# Side-chain swaps in a minibinder against a Hyphomicrobiales cysteine rich repeat protein

Our starting design is a 67-residue minibinder that lays its first helix across the helices of a cysteine rich repeat protein from Hyphomicrobiales. All binding effects here are predictions drawn from computer-generated structures, with nothing measured.

The target, possibly one domain of the protein: MHTRLSFVAGATLLALLSLTSASRAETISFADAVTTLATDCGSDIKKHCKGLNLGEGKIQACLEKNAGKVSPTCTATLANVTASIKQRLAAQSSFVKVCEHDAAQYCSGVKGEGNLLSCLVKAKRVNERQCGQVITDAGWR

The starting binder: QFTLKDLMPNSDEEDEEVGALALFMEIVGGTPEALEIAFSPEDRNNPEFMRIFEKLKRKIEEARKRQ

The two are predicted to dock like this:
Amino acid sequence: MHTRLSFVAGATLLALLSLTSASRAETISFADAVTTLATDCGSDIKKHCKGLNLGEGKIQACLEKNAGKVSPTCTATLANVTASIKQRLAAQSSFVKVCEHDAAQYCSGVKGEGNLLSCLVKAKRVNERQCGQVITDAGWR
Amino acid sequence: QFTLKDLMPNSDEEDEEVGALALFMEIVGGTPEALEIAFSPEDRNNPEFMRIFEKLKRKIEEARKRQ
């Protein structure tokens, strides 16, 4: 009985801190993603996956298929980097719609999606809106 | 189509960078041209990243010529 009360109190406080801190992480830069993949997975790719055709997700599948031989660090890094890149790409594909009104208000006449993201980053009032989050996730902030 | 071995003939540390970039290219979804469109200003201003990326482009072009 007495030890169970200690579990509940401790777990509640730690869970709240963990959830709020982790969910705000920025998407990884492409430079950091490549560097981290090279450091953590480069040897495993070289050892196990050199015979594969480029594209179609075959390298990813190879590392997952060989998880017993691939370092645990590579497996974890592949998962984390993949999730962060997919989040960034999703933001890059969605920002035109999400930022439609802010773009019309602050960045009218800007051509090109990269230029539009760079313009929106400079508009301070955008930071407090859904558009602010999506340009952060797109890797422009 | 060509294999990672076509891009990594020497199996040295330099080829490990190329292999990692090829994996990254798969995650982003395809070609060096498609990947380049997704670069932010931070990515483009990183000279070491751009050096590795240009190396991959060169190796892919060399491999295309052998086909």

The binder's opening loop pairs backbones with target K50, L52 and L54. On its first helix, A20, L23, F24 and I27 meet a largely hydrophobic surface, while E26 hydrogen-bonds to the backbone of target K58, I59 and Q60. Further along, binder F39 and F49 rest against target F30.

## A20K

Does A20K give better predicted affinity than the starting design has?

Result: No, poorer. Alanine on the first helix nestles against target L37 and A38. Lysine keeps only A38, and the binder shifts, suggesting that a long, charged side chain fits badly here. Alanine stays.

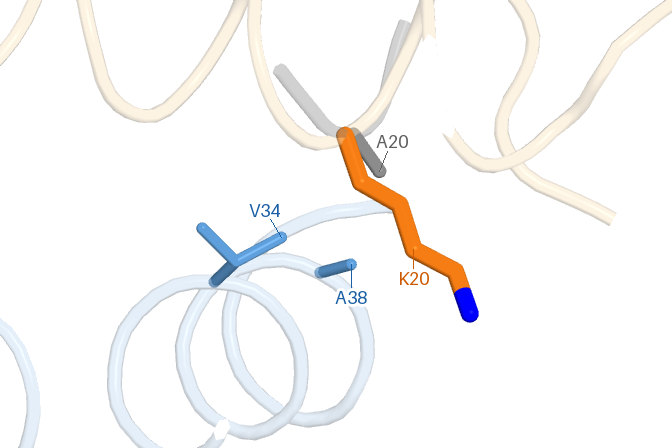
A20K beside target V34 and A38, with the old side chain overlaid in gray, the new one orange and target residues blue. Only one of the repeated predictions is pictured each time, with dashes for its possible hydrogen bonds; only those that persist from model to model count as bonds in the text.

## S11T

If we make S11T, do we lose predicted affinity?

Result: No, it is about the same. In the opening loop, serine leans on target K46, whereas threonine makes a backbone hydrogen bond to it. These small polar residues seem interchangeable, and the swap is not kept.

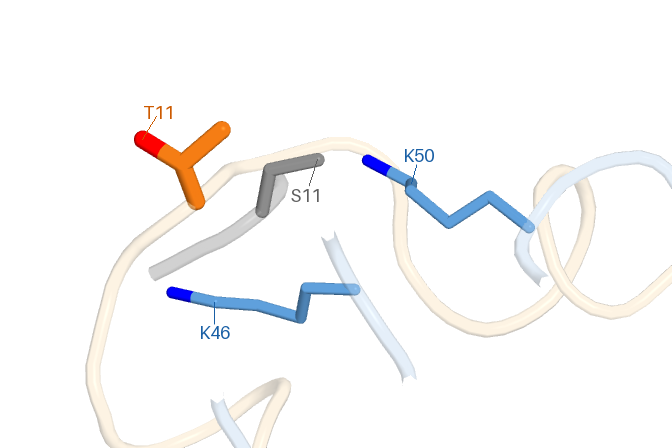
S11T with target K46 and K50.

## F39M

How does F39M affect modelled binding?

Result: Binding improves. This loop position touches target F30 before and after. Elsewhere, binder F24 picks up target L37, while binder N46 leaves target A31. Flexible methionine may let neighbouring hydrophobic groups settle better. This becomes the best design so far.

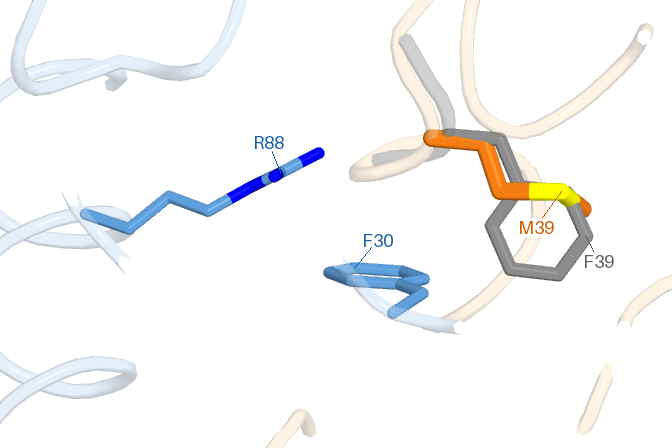
F39M with target F30 and R88.

## A20M+I52L

Does A20M+I52L beat the best design so far on predicted affinity?

Result: No, affinity is poorer. Methionine adds target V34 and I45 to alanine's contacts, but binder L23 loses target L37. Position 52, on the fourth helix, only grazes target V34 either way. Crowding at 20 is plausible, though the pair prevents assigning blame. Neither swap is kept.

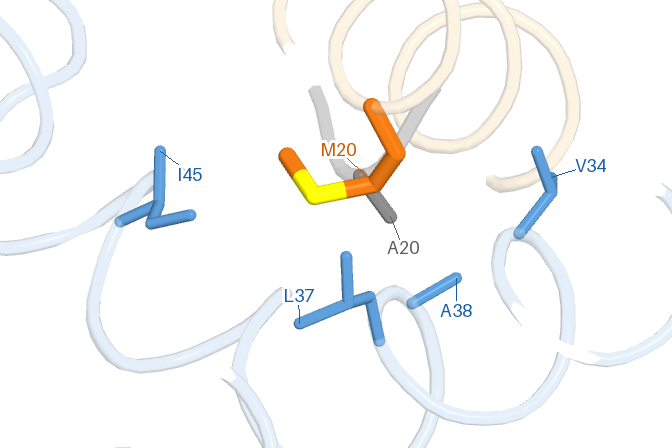
A20M with target V34, L37, A38 and I45.

## E17L

Does making E17L cost predicted affinity?

Result: No, affinity holds. Glutamate on the first helix only brushes target A38, and leucine only brushes V34 and A38, probably burying too little surface to matter. Glutamate stays.

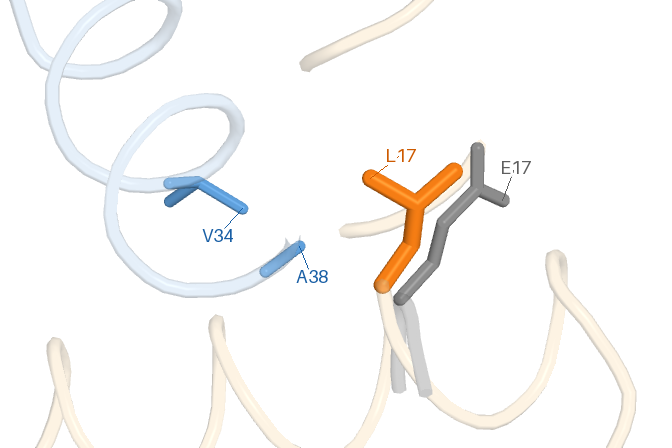
E17L with target V34 and A38.

## E17H+F49A

What is the computed binding outcome of E17H+F49A?

Result: Greatly impaired binding. Histidine reaches target A38, but alanine on the fourth helix gives up phenylalanine's hold on target F30, A31 and V34. Uncovering that hydrophobic patch is a likely cause, although F49A is not tested alone. The pair is dropped.

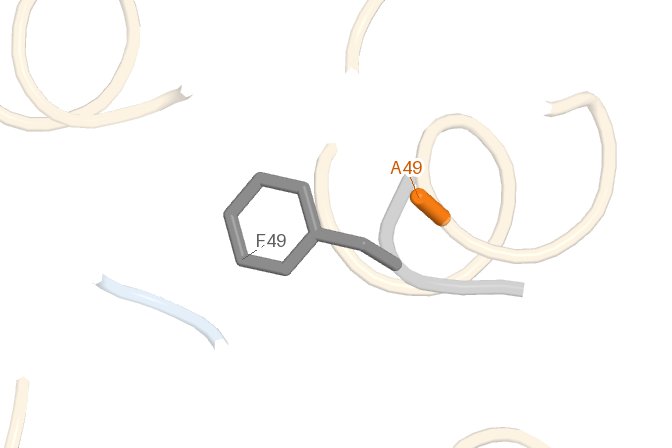
F49A, with the old binder overlaid on the new pose and no target residue close enough to draw.

## F24Y

Does F24Y raise predicted affinity above that of the best design so far?

Result: No, it is far poorer. Phenylalanine sits among target F30, A33, V34, L37, V81 and I85, and tyrosine loses L37 and V81. This greasy pocket probably offers little to compensate for burying a hydroxyl. The swap is rejected.

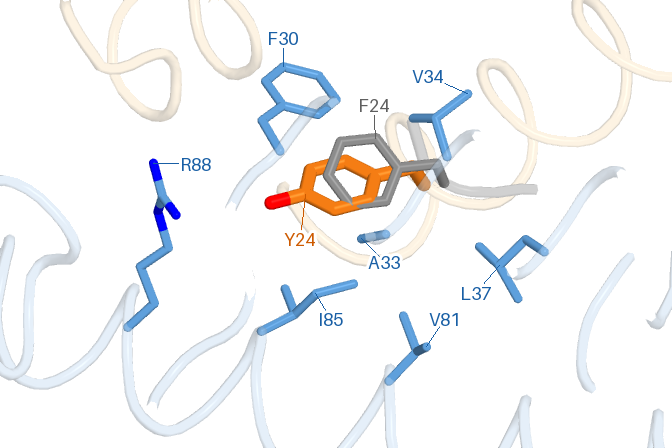
F24Y among target F30, A33, V34, L37, V81 and I85.

## F2V

If we make F2V, does expected affinity fall?

Result: No, it rises. Valine keeps the opening loop against target L54 and restores a backbone hydrogen bond with it, present at the start but absent from the F39M design. Binder I60 also reaches target L54. Valine's preference for extended backbones may help this pairing. F2V is carried forward with F39M.

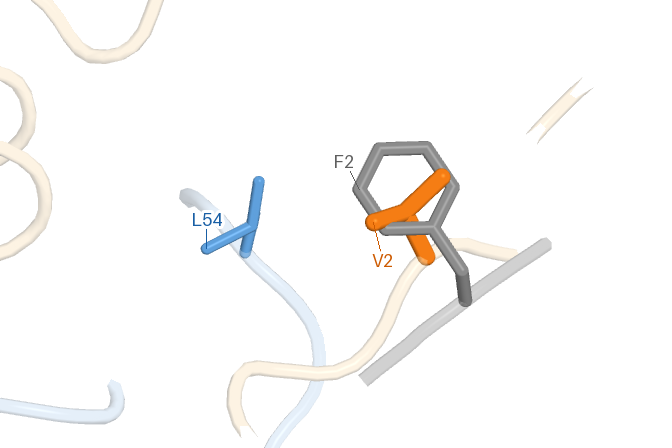
F2V with target L54.

## G19M+D43Q

What does G19M+D43Q do to modelled binding?

Result: It is essentially unchanged. Methionine on the first helix settles against target I45, which glycine hardly reaches. On the third helix, glutamine still touches target F30 but loses aspartate's hydrogen bond to that backbone and its salt bridge with target R88. Gain and loss may cancel, and neither swap is kept.

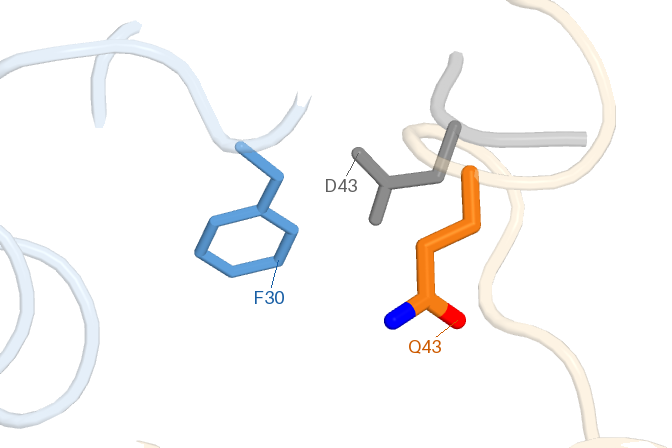
D43Q beside target F30, with the old binder overlaid on the new pose.

## A20F

Does A20F offer better predicted affinity than the best design so far?

Result: No, poorer. The ring reaches beyond target L37 and A38 to C41, I45, I59 and L63, but the binder shifts and its K5 loses backbone pairing with target K50. Every larger residue tried at 20 appears in a worse candidate, suggesting limited room. Alanine stays.

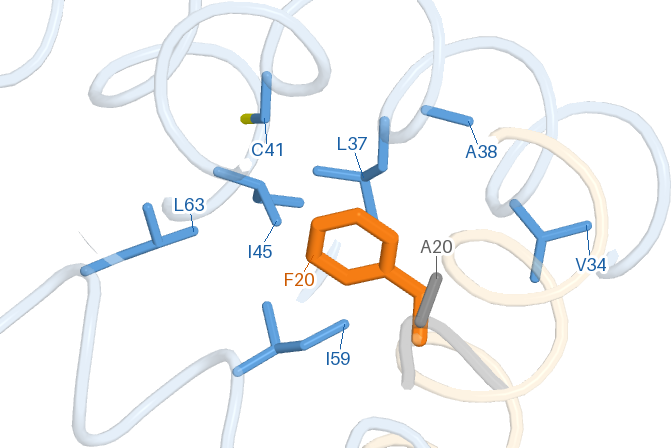
A20F among target L37, A38, C41, I45, I59 and L63, with the old binder overlaid.

## M8A+E26S

Do we lose computed affinity with M8A+E26S?

Result: Yes, it falls sharply. In the opening loop, alanine surrenders methionine's packing against target K46 and K50. Serine loses glutamate's hydrogen bonds to the target backbone from G57 to Q60, probably because it is too short. Either loss could matter, and both swaps are dropped.

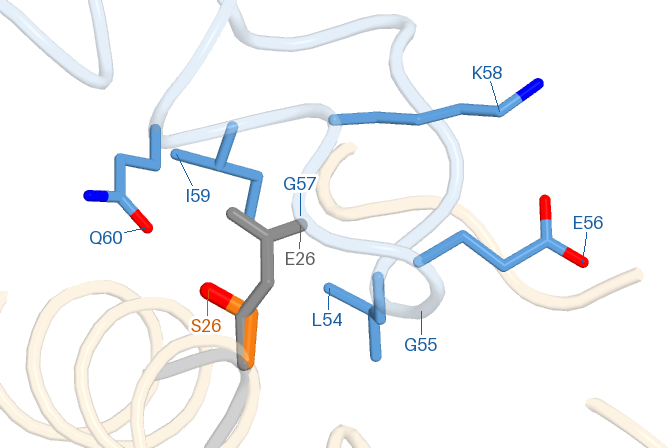
E26S beside the target stretch from L54 to Q60.

## L23Y+E26I

How does predicted binding respond to L23Y+E26I?

Result: It is greatly impaired. Tyrosine gains a hydrogen bond to target T82 but loses leucine's contacts with I45 and Q60. Isoleucine touches target L54, yet its side chain cannot replace glutamate's hydrogen bonds. Both candidates lacking E26 fare badly, hinting at its importance without isolating it. The pair is discarded.

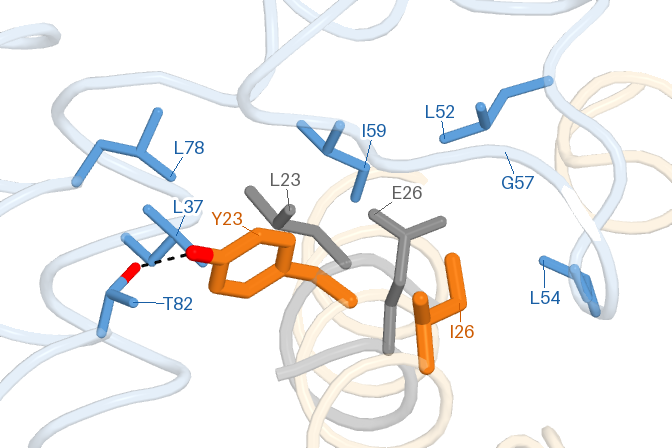
L23Y+E26I with target L37, L54, I59, L78 and T82.

## S11D+F24V

Does S11D+F24V improve on the predicted affinity of the best design so far?

Result: Yes, affinity is better. Aspartate turns serine's hydrogen bond with target K50 into a salt bridge. Valine retains target F30, A33 and I85 while giving up V34, L37 and V81. Nearby, binder A20 gains target V34, and binder V28 gains target F30. Charge pairing, hydrophobic repacking or both could explain the gain. Both swaps are carried forward.

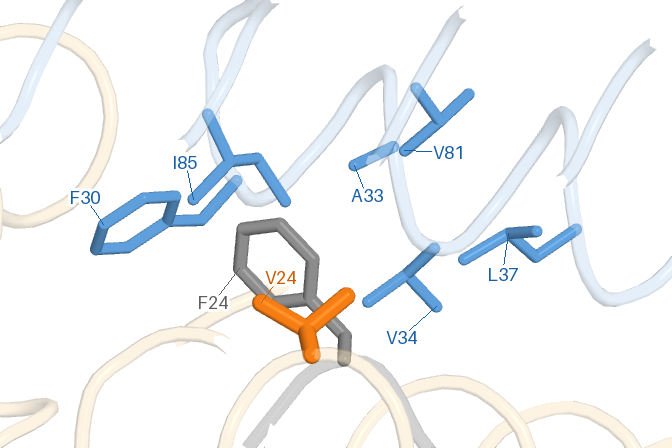
F24V among target F30, A33, V34, L37, V81 and I85.

## L4W

If we make L4W, do we give up modelled affinity?

Result: Yes, it falls. Leucine in the opening loop tucks against target I45, C49, K50, L54 and I59. Tryptophan trades C49 for L52, and binder M8 loses its backbone hydrogen bond to target K50. The bulky ring may disturb the loop's fit. Leucine stays.

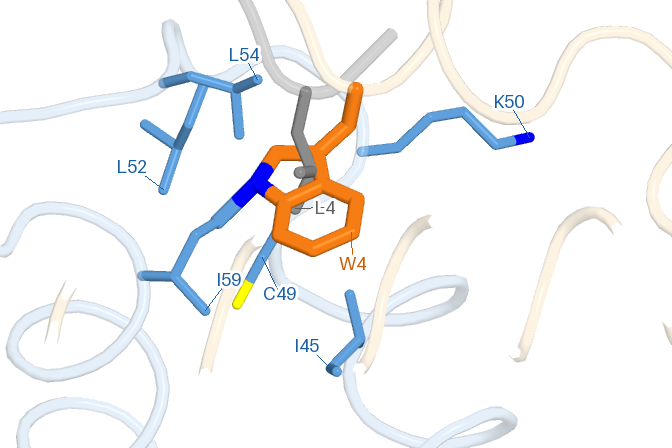
L4W with target I45, C49, K50, L52, L54 and I59.

## A22Y

What binding outcome is predicted for A22Y?

Result: Little change. Alanine on the first helix skims target I59, whereas tyrosine lies against both L54 and I59. Meanwhile, binder E26 rearranges its hydrogen bonds to the target backbone, perhaps offsetting the added packing. The swap is not kept.

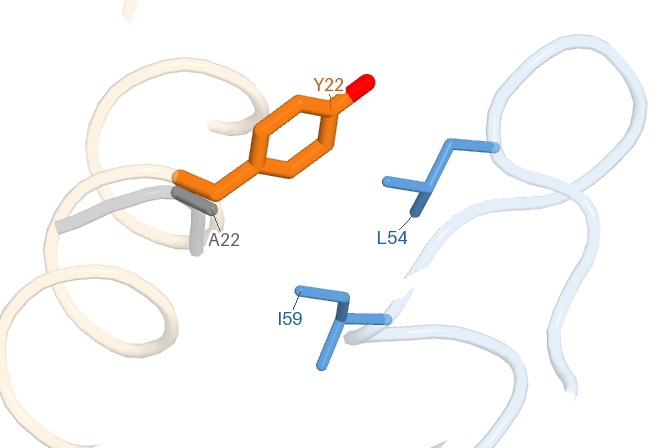
A22Y with target L54 and I59.

## A38N+P41M

Is A38N+P41M expected to bind more tightly than the best design so far?

Result: No, about equally. On the second helix, asparagine keeps target F30 and adds L89, but loses alanine's backbone hydrogen bond to Q92. On the third, methionine abandons proline's contact with target W140. The contacts do not clearly explain the tie. Neither swap is kept.

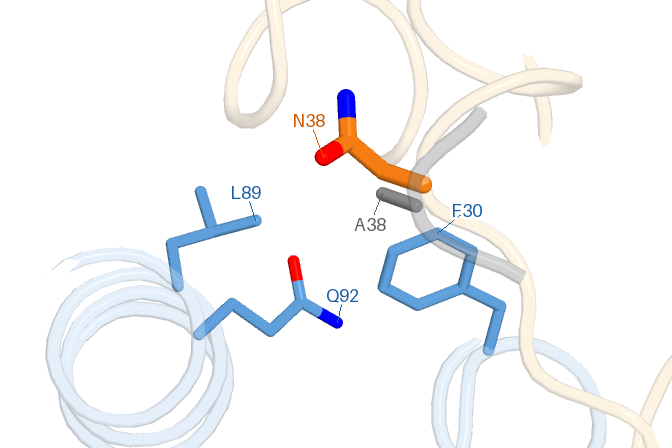
A38N with target F30, L89 and Q92.

## F2V+S11D+F24V+F39M

The best design overall carries these four swaps, and its predicted binding is far better than the start's, with a confidently modelled interface.

Its sequence: QVTLKDLMPNDDEEDEEVGALALVMEIVGGTPEALEIAMSPEDRNNPEFMRIFEKLKRKIEEARKRQ

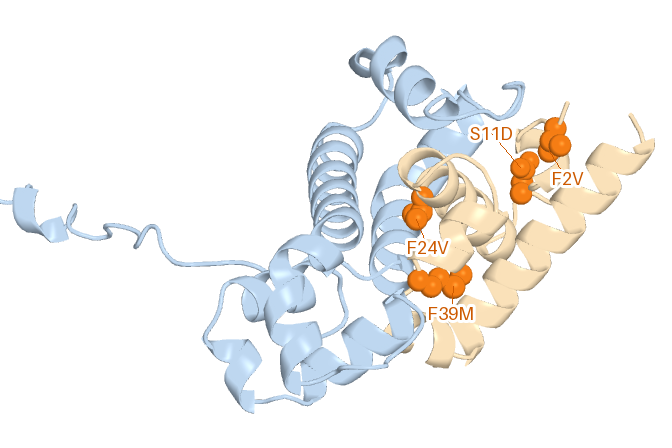
The final complex, with the target pale blue, the binder pale orange and the side chains of F2V+S11D+F24V+F39M as orange spheres.

## What this target wants

In the binder's opening loop, the predictions favor backbone pairing with target K50, L52 and L54, with valine at 2 and leucine at 4. Aspartate at 11 complements target K50, although it shares its credit with valine at 24.

On the binder's first helix, they favor a small residue at 20 and nonpolar side chains at 23 and 24. Around target F30, they prefer methionine to phenylalanine at binder position 39. Paired swaps also argue for keeping binder E26 against the target backbone and binder F49 over target F30 and A31.

They advise against extra bulk at binder positions 4 and 20, tyrosine at 24, and probably any loss of the carboxylate at 26 or the ring at 49.